# Designing a Minibinder Against a Bacterial DUF3806 Protein

One phenylalanine stood out at this site: a bulky aromatic side chain in a C-terminal tail otherwise crowded with acidic residues. It belonged to the target, a bacterial DUF3806 domain-containing protein, and the binder was a minibinder of 63 residues. The structures and outcomes below are computed predictions that seem likely but have not been tested in the laboratory.

Target: MSLKNLTIEELEEKFENFIFNIDDYLESFIDKAEEQGYNLDYSTNSLNDLENYLTKNKIDKDNDDVNDAAAYFGEVVRKNYGGNWICSLDIENNSLYYGKPVIVGHTQPKDLQLSPFDSVLIFVIRPRKNHFLKVVKNHIDPEELDLDEFPTENG

Starting binder: SDIVFLPKGYKKVVERIMKEYPKYREVVKKLVKQIGQAEDTEVFEIILKKRLDEAIKEIKAAQ

Computed backbone of the complex, before any changes:
Amino acid sequence: MSLKNLTIEELEEKFENFIFNIDDYLESFIDKAEEQGYNLDYSTNSLNDLENYLTKNKIDKDNDDVNDAAAYFGEVVRKNYGGNWICSLDIENNSLYYGKPVIVGHTQPKDLQLSPFDSVLIFVIRPRKNHFLKVVKNHIDPEELDLDEFPTENG
Amino acid sequence: SDIVFLPKGYKKVVERIMKEYPKYREVVKKLVKQIGQAEDTEVFEIILKKRLDEAIKEIKAAQ
């Protein structure tokens, strides 16, 4: 993934294309999963079916379904907790998410970003039961940390 | 003050690493802010430790 080689304008263009097409991607993905008996109805409970779809079909990091699954997970978050998709462009403070579509505004801290694409990638590489629900739960109950509580010991 | 908000469970990871690396707490602070979030506390800890080890090697090589 060479997103760091793209200009900000190119990253924003990729993001706008994703947003423009997201409903078509989702419709096709949901139909495919429903043909296999999974119920992707955008509820948080449907995240179990998303996980079962990904494992049943042996989706790996190189499969295009990863992108559609990420779009689906992000819409579950947005529809149940609010927020909006943005293109993450703060390379200094969210370097893992740079250039990727993320959800913001789904929880009270405005700067907390949820990356559906990285969440799906982690799942397909290392599947764990209730992974997507746990990501959501951990985001809606965030923790405050004062980094100044840890002064460096004199070396 | 330098306050960050992290998904639940991440604070404990940061606290453990700060305790494990008391001489490099400024490096850990910088890395926590740069990383921001990962989607799993286990992945967050792996990435943080990996980048911390790399930063420590660079610091020692410059001495």

## The site and the starting design

That phenylalanine was F150. Residues numbered above 90 here are the target's; lower numbers are the binder's. The binder's first strand, residues 3 to 6, ran along the target strand E143 to D146, joined by backbone H-bonds. Helices 1 and 2 covered L147 and F150, the loop at 37 to 40 met Y97, S115 and I122, and helix 3 faced I122, R126 and R128. Each variant carried one or more swaps and was compared with the incumbent, the best design so far. At first, that was the starting design.

## The strand edge and the acidic tail

The first variant combined I3L and T41V. I3, on the binder's strand, lay against E144 and D146, while T41 on helix 3 had no lasting contact with the target. Predicted binding was essentially unchanged, and the incumbent stayed. L3 kept both contacts and V41 made none, probably because leucine and isoleucine are hydrophobes of similar size.

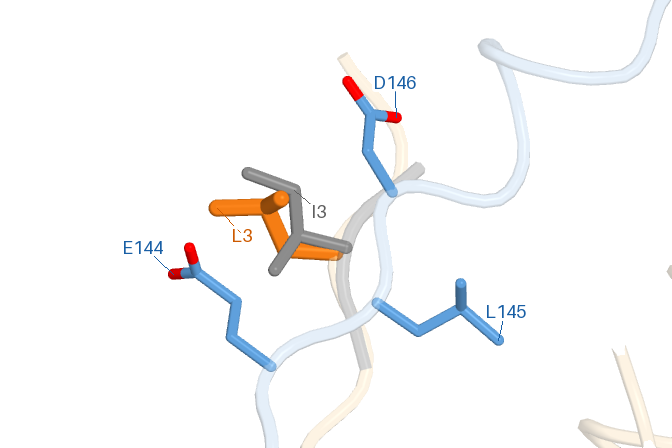
Close-up of I3L, with the old side chain in gray, the new one in orange and target residues E144, L145 and D146 in blue. Dashes in these pictures mark polar contacts in a single prediction; the text follows the consensus of the predictions, so the two can differ.

The second variant paired F5Y with D40E. F5, on the strand, rested on P109 and E144; D40, in the loop before helix 3, covered I122. This variant was level with the incumbent, which was kept. Y5 added an H-bond to E144, and E40 added salt bridges with R126 and R128 while still covering I122. The contacts do not show why these additions brought no predicted gain.

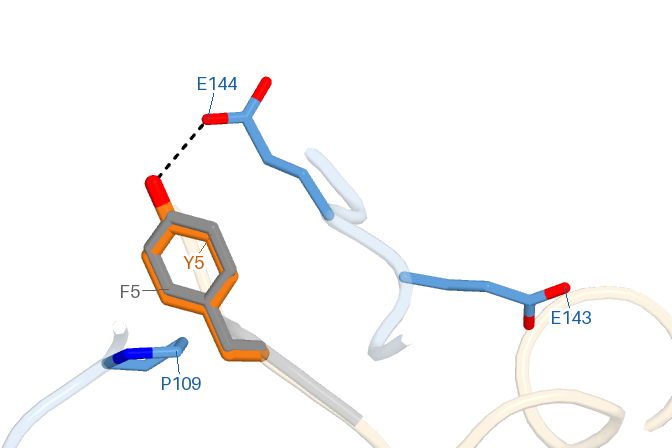
Close-up of F5Y beside target residues P109, E143 and E144.

Next came S1H, K11N, R25Y and A38I together. S1 grazed D146 and D148, and A38 grazed L96 and Y97. K11, on helix 1, lay along E143 and L145, with H-bonds from its backbone to E143 and from its side chain to the backbone of E144. R25, on helix 2, covered F150 and T152 and bonded to the backbone of P151. The variant was a poorer predicted binder, so the incumbent remained. Y25 reached L147 and D148 as well as F150 and T152, and I38 now covered L96, but N11 lost its contacts with E143. Two positive charges had gone from beside an acidic stretch, which may have contributed; the four swaps were not separated.

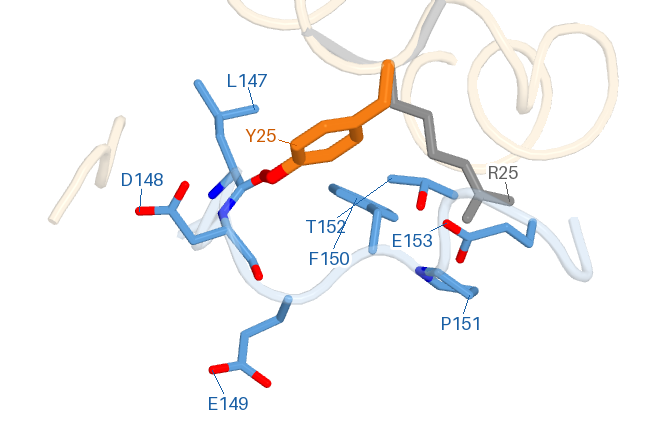
Close-up of R25Y beside target residues L147 to E153.

L6V and E15A followed. L6 paired with E143 through its backbone and covered L145; E15, on helix 1, lay against F150. Predicted binding held steady, and the incumbent was unchanged. V6 kept the backbone pairing and the contact with L145, and A15 still met F150. Valine probably served because it is also hydrophobic, if smaller.

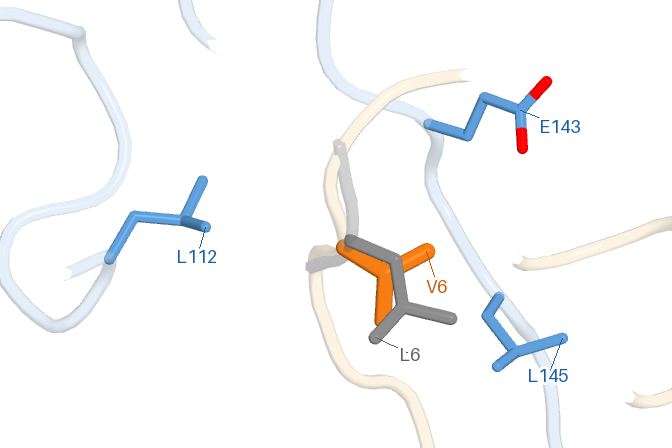
Close-up of L6V beside target residues L112, E143 and L145.

The next variant carried K29I and I47M. K29, on helix 2, lay along L147, and I47, on helix 3, covered L96. It was a poorer predicted binder and was not carried forward. Both new side chains kept their predecessors' contacts, so the contact pattern does not account for the drop. One possibility is the loss of lysine's positive charge near the acidic tail, though I47M was present too.

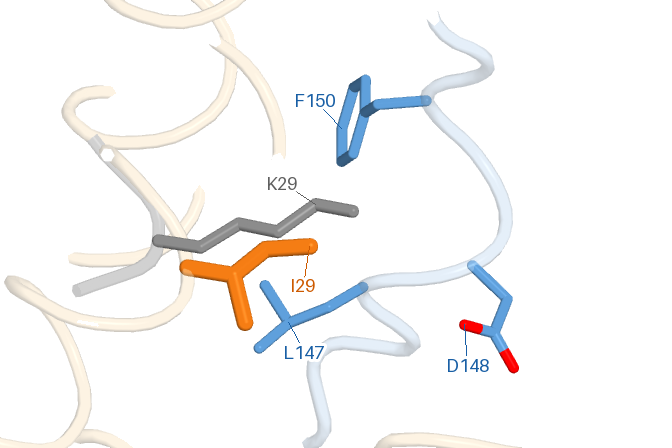
Close-up of K29I beside target residues L147, D148 and F150.

## The Y97 loop and the arginine pair

Q37S was combined with I46E. Q37, in the loop after helix 2, bonded to Y97 through its backbone and to the backbone of Q113 through its side chain, and also covered Y97 and L112. I46, on helix 3, had no lasting contact. The variant was a better predicted binder and became the incumbent. S37 kept both H-bonds with less packing, while E46 formed a salt bridge with R126. A polar side chain may simply have suited position 46, where isoleucine had no target surface to cover, but the pair was not separated.

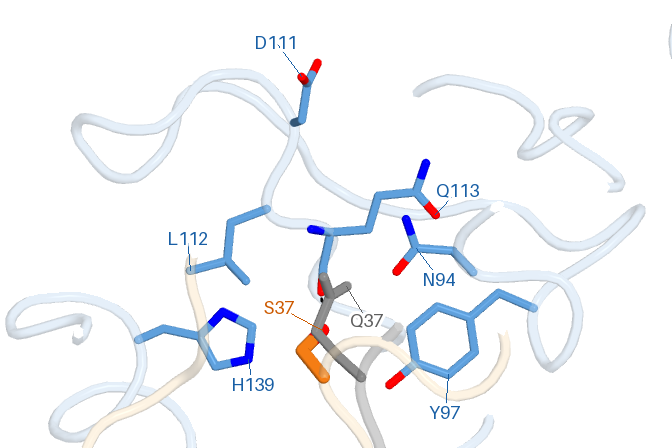
Close-up of Q37S beside target residues N94, Y97, D111, L112, Q113 and H139.

E42R and V43L were tried next, both on helix 3. E42 made salt bridges with R126 and R128, and V43 covered I122. Predicted binding barely moved, and the incumbent stayed. L43 still covered I122, but R42 now sat near two arginines of like charge, and E46 lost its salt bridge. Charge alone would suggest a loss, so the contacts leave this result unexplained.

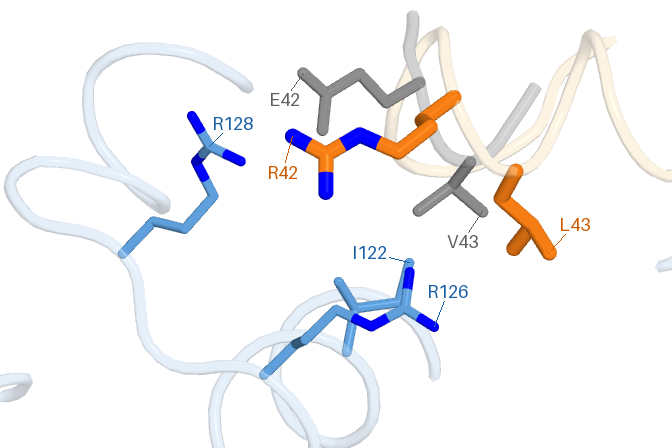
Close-up of E42R and V43L beside target residues I122, R126 and R128.

A broader variant brought D2K, I3H, G9H and E39L. D2 paired with L147 through its backbone, which also bonded to D146 and D148, though its negative charge lay near D148. I3 covered E144 and D146, G9 bonded to E143 through its backbone, and E39 lay against D118 and I122. Predicted binding was far weaker, and the incumbent was retained. Yet K2 gained a salt bridge with D148, H3 an H-bond to E144, and H9 and L39 kept most earlier contacts. The contacts do not explain so large a fall; histidine's bulk in place of glycine is one suspect.

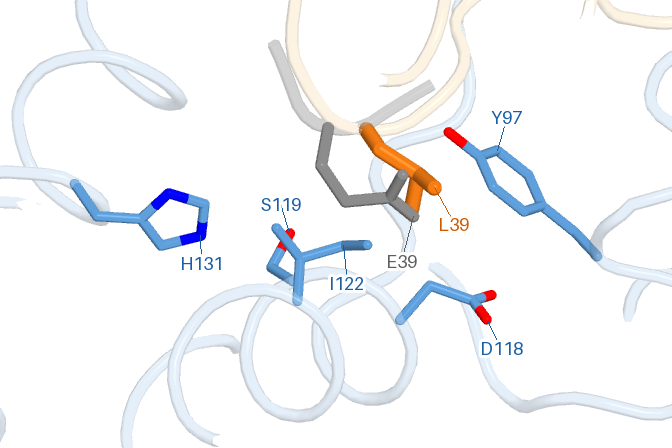
Close-up of E39L beside target residues Y97, D118, S119, I122 and H131.

I35R and E39W were then combined. I35, on helix 2, covered L96; E39 again lay against D118 and I122, its charge close to D118's. The variant matched the incumbent without displacing it. R35 left L96 for N94 and formed a salt bridge with D111, while W39 kept only I122. The new charge pair may have offset the lost hydrophobic contact.

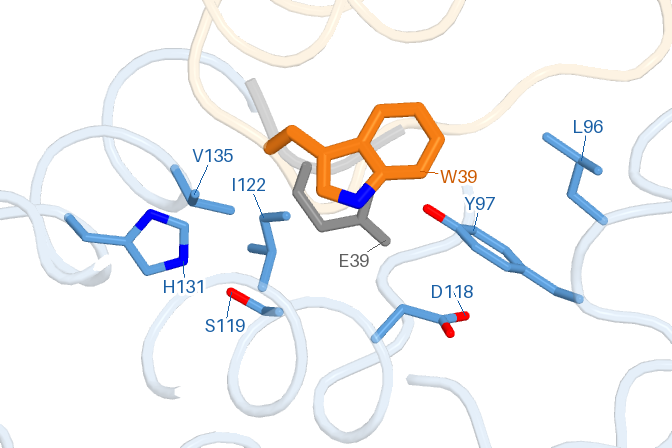
Close-up of E39W beside target residues L96, Y97, D118, S119, I122, H131 and V135.

## Helix 2 and its flanking loops

Y10N, R25K, I35A and K60E came as a group. Y10, on helix 1, only brushed E143; R25, in this incumbent, had just slight contact with T152 and E153; I35 covered L96; and K60, on helix 3, touched nothing. The result was a better predicted binder, and it became the new incumbent. K25 now lay against F150, A35 still met L96, and neither N10 nor E60 had a lasting contact. Lysine kept a positive charge near the acidic tail, which may have helped, but the credit cannot be divided among four swaps.

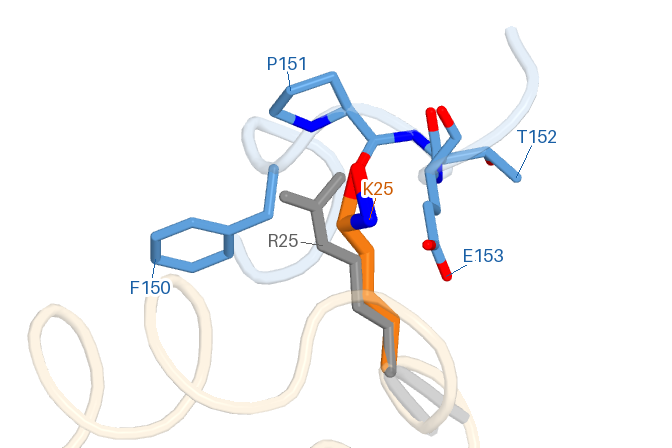
Close-up of R25K beside target residues F150, P151, T152 and E153.

The following variant held S1A, P22N, A35G and A38G. S1 skimmed D146 and D148, P22 lay against E153, A35 covered L96, and A38 lightly met L96 and Y97. This was a far poorer predicted binder, and the incumbent stood. The model settled on no reliable placement, leaving no new contacts to compare. Two added glycines, one of them within helix 2, may have made the backbone too flexible.

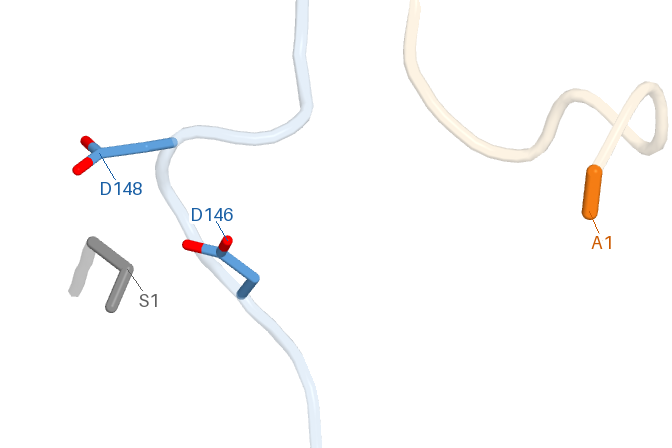
Close-up of S1A, with the variant laid onto the earlier design's pose, beside target residues D146 and D148.

K23S and S37D were paired next. K23 touched E153 only lightly, while S37 bonded to N94 through its side chain and to Y97 through its backbone. Predicted binding was much as before, so nothing was carried forward. S23 formed an H-bond with E153. D37 kept both of serine's bonds, covered L112 and bonded to the backbone of Q113. Aspartate probably fitted because it too is small and polar.

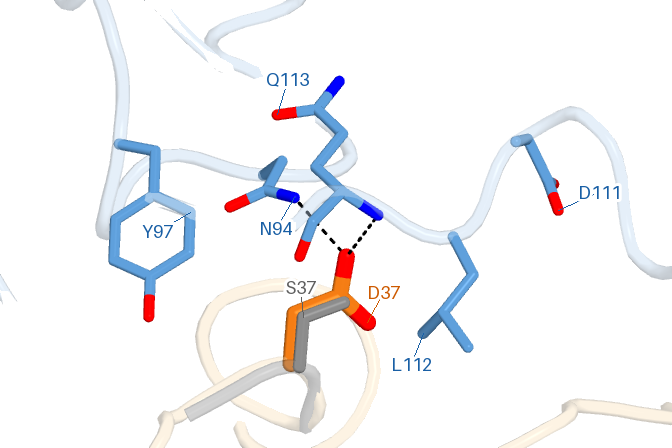
Close-up of S37D beside target residues N94, Y97, D111, L112 and Q113.

## The N138 corner and the strand again

K8A arrived with E46T. K8, in the loop after the strand, bonded to N138 through its backbone, lay against N138, D141 and E143, and made a salt bridge with D141. E46 had its salt bridge with R126. The variant drew level with the incumbent, which stayed. A8 kept the backbone bonds and its contacts with N138 and E143, but both salt bridges were gone. Apparently neither charge pair was essential to the prediction.

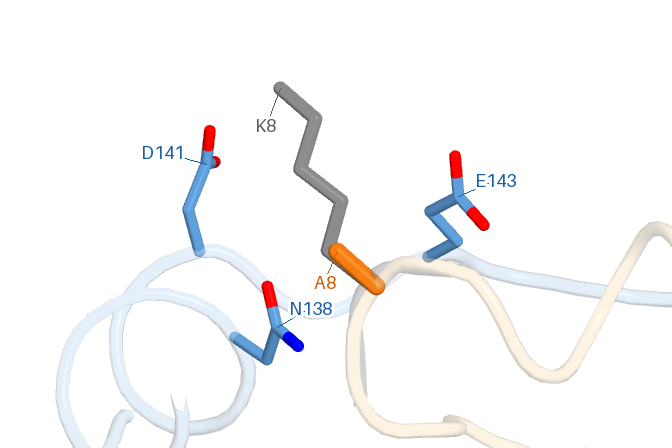
Close-up of K8A beside target residues N138, D141 and E143.

P7L and A38W were tested together. P7, beside K8, covered L112, N138 and H139; A38 just reached L96 and Y97. Predicted binding became far weaker, and the incumbent was kept. L7 lost L112, and W38 spread over Y97, L112, Q113 and H139, while K8 lost its backbone bonds to N138. Tryptophan's much greater size may have disturbed this corner, though P7L could also have done so.

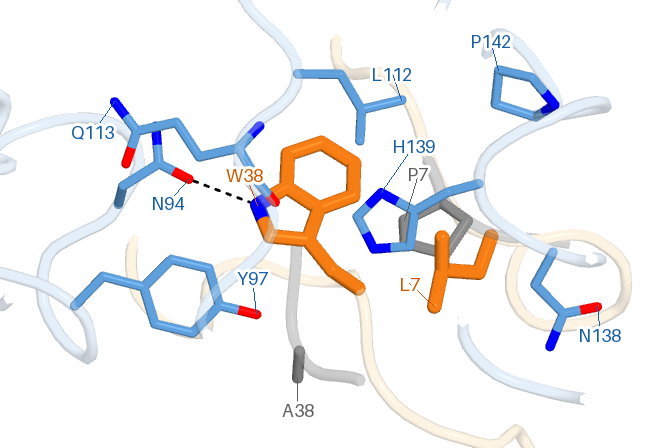
Close-up of P7L and A38W beside target residues N94, Y97, L112, Q113, N138, H139 and P142.

I3Q was joined by E46R. I3 still covered E144 and D146, and E46 still paired with R126. The variant was neither better nor worse as a predicted binder, and the incumbent remained. Q3 held the same two contacts, while R46 sat near R126 with like charge. Glutamine's polarity was probably tolerable at position 3 because both neighbors there are acidic.

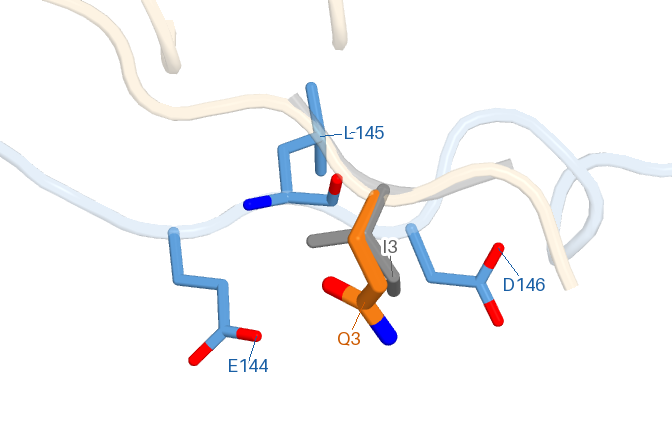
Close-up of I3Q beside target residues E144, L145 and D146.

L6I, P22D, K25E and Q34I formed the next variant. L6 paired with E143 and covered L145, P22 rested on E153, K25 lay against F150, and Q34 paired with S95 and L96 through its backbone. It was a poorer predicted binder, and the incumbent stayed. I6 and I34 kept their contacts, and E25 even gained P151 and an H-bond to the backbone of T152, but D22 lost E153. Two new negative charges facing an acidic tail offer a plausible reason.

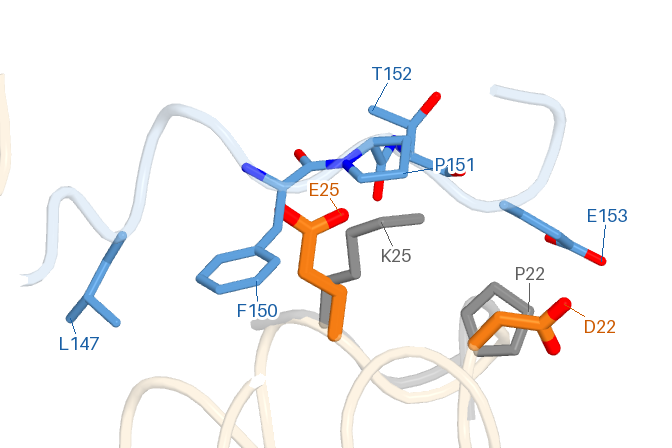
Close-up of K25E and P22D beside target residues L147, F150, P151, T152 and E153.

## The E39 pocket

K11R, V14L, K23L and E39M were tried at once. K11 lay along E143 and L145 and bonded to the backbone of E144; V14, also on helix 1, covered L145 and F150; K23 grazed E153. E39 now bonded to Y97 and to the backbone of S115, and also met V135. Predicted binding was far weaker, and the incumbent held. R11 gained a salt bridge with E149 and L14 kept its contacts, but L23 touched nothing and M39 only skimmed Y97. Methionine cannot replace glutamate's H-bonds, a possible factor, although E39W had earlier cost nothing.

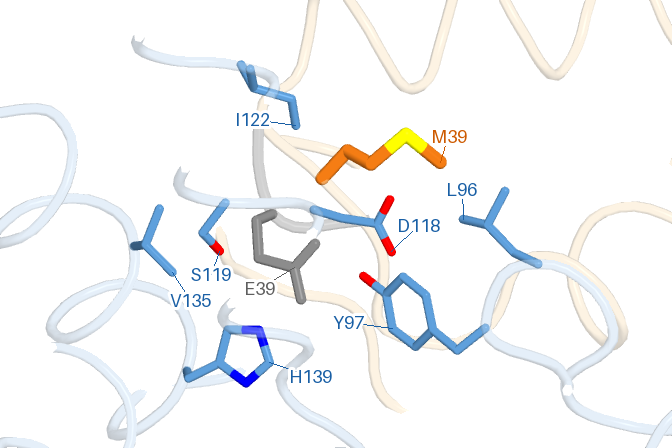
Close-up of E39M beside target residues L96, Y97, D118, S119, I122, V135 and H139.

D2N was paired with E39K. D2 held its backbone bonds to D146, L147 and D148, with its charge near D148, and E39 had the same contacts as before. The variant was a far poorer predicted binder and was set aside. N2 kept its pairing with L147 and formed an H-bond with D148, but lost the backbone bonds to D146 and D148. K39 made a salt bridge with D118 but sat near the target's K100, also positive. That repulsion may have mattered, though the contacts do not fully explain the loss.

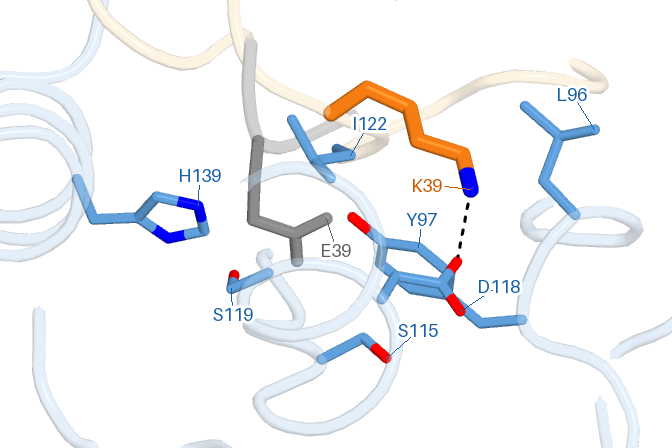
Close-up of E39K beside target residues L96, Y97, S115, D118, S119, I122 and H139.

## The best design

The best design overall was the one that introduced Y10N, R25K, I35A and K60E on top of Q37S and I46E. It was a far better predicted binder than the starting design.

Final binder: SDIVFLPKGNKKVVERIMKEYPKYKEVVKKLVKQAGSAEDTEVFEEILKKRLDEAIKEIEAAQ

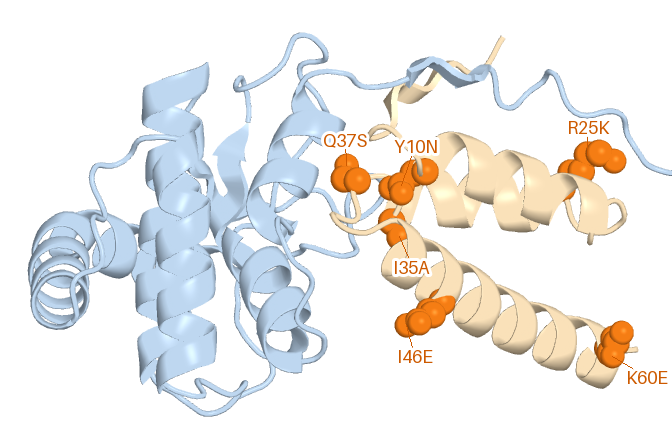
The whole final complex, with the target in pale blue, the binder in pale orange and the side chains that differ from the start as orange spheres.

## What this target wants from a binder

The predictions favored a binder strand paired through its backbone with E143, L145 and L147. Its side chains had some freedom: position 3 accepted leucine or glutamine, position 5 tyrosine and position 6 valine.

Around F150 and the acidic tail, they favored lysine at 25 and 29. Tyrosine or glutamate at 25, and isoleucine at 29, appeared only in poorer variants, always with other swaps. At position 8, the backbone bonds to N138 survived without lysine.

Near Y97, a small polar residue suited position 37, and alanine was the safest choice at 38, where isoleucine, glycine and tryptophan all came in weaker groups. Position 35 accepted alanine or arginine, but glycine there belonged to a failed group. Glutamate was the prudent choice at 39: leucine, methionine and lysine each accompanied a large predicted loss, and only tryptophan held level.

Facing R126 and R128, acidic residues at 42 and 46 made sensible charge pairs, yet the predictions did not depend on them. What they most favored avoiding was added negative charge beside the tail, extra glycines around helix 2, and bulk at position 38, with the reminder that most of these swaps were never tested alone.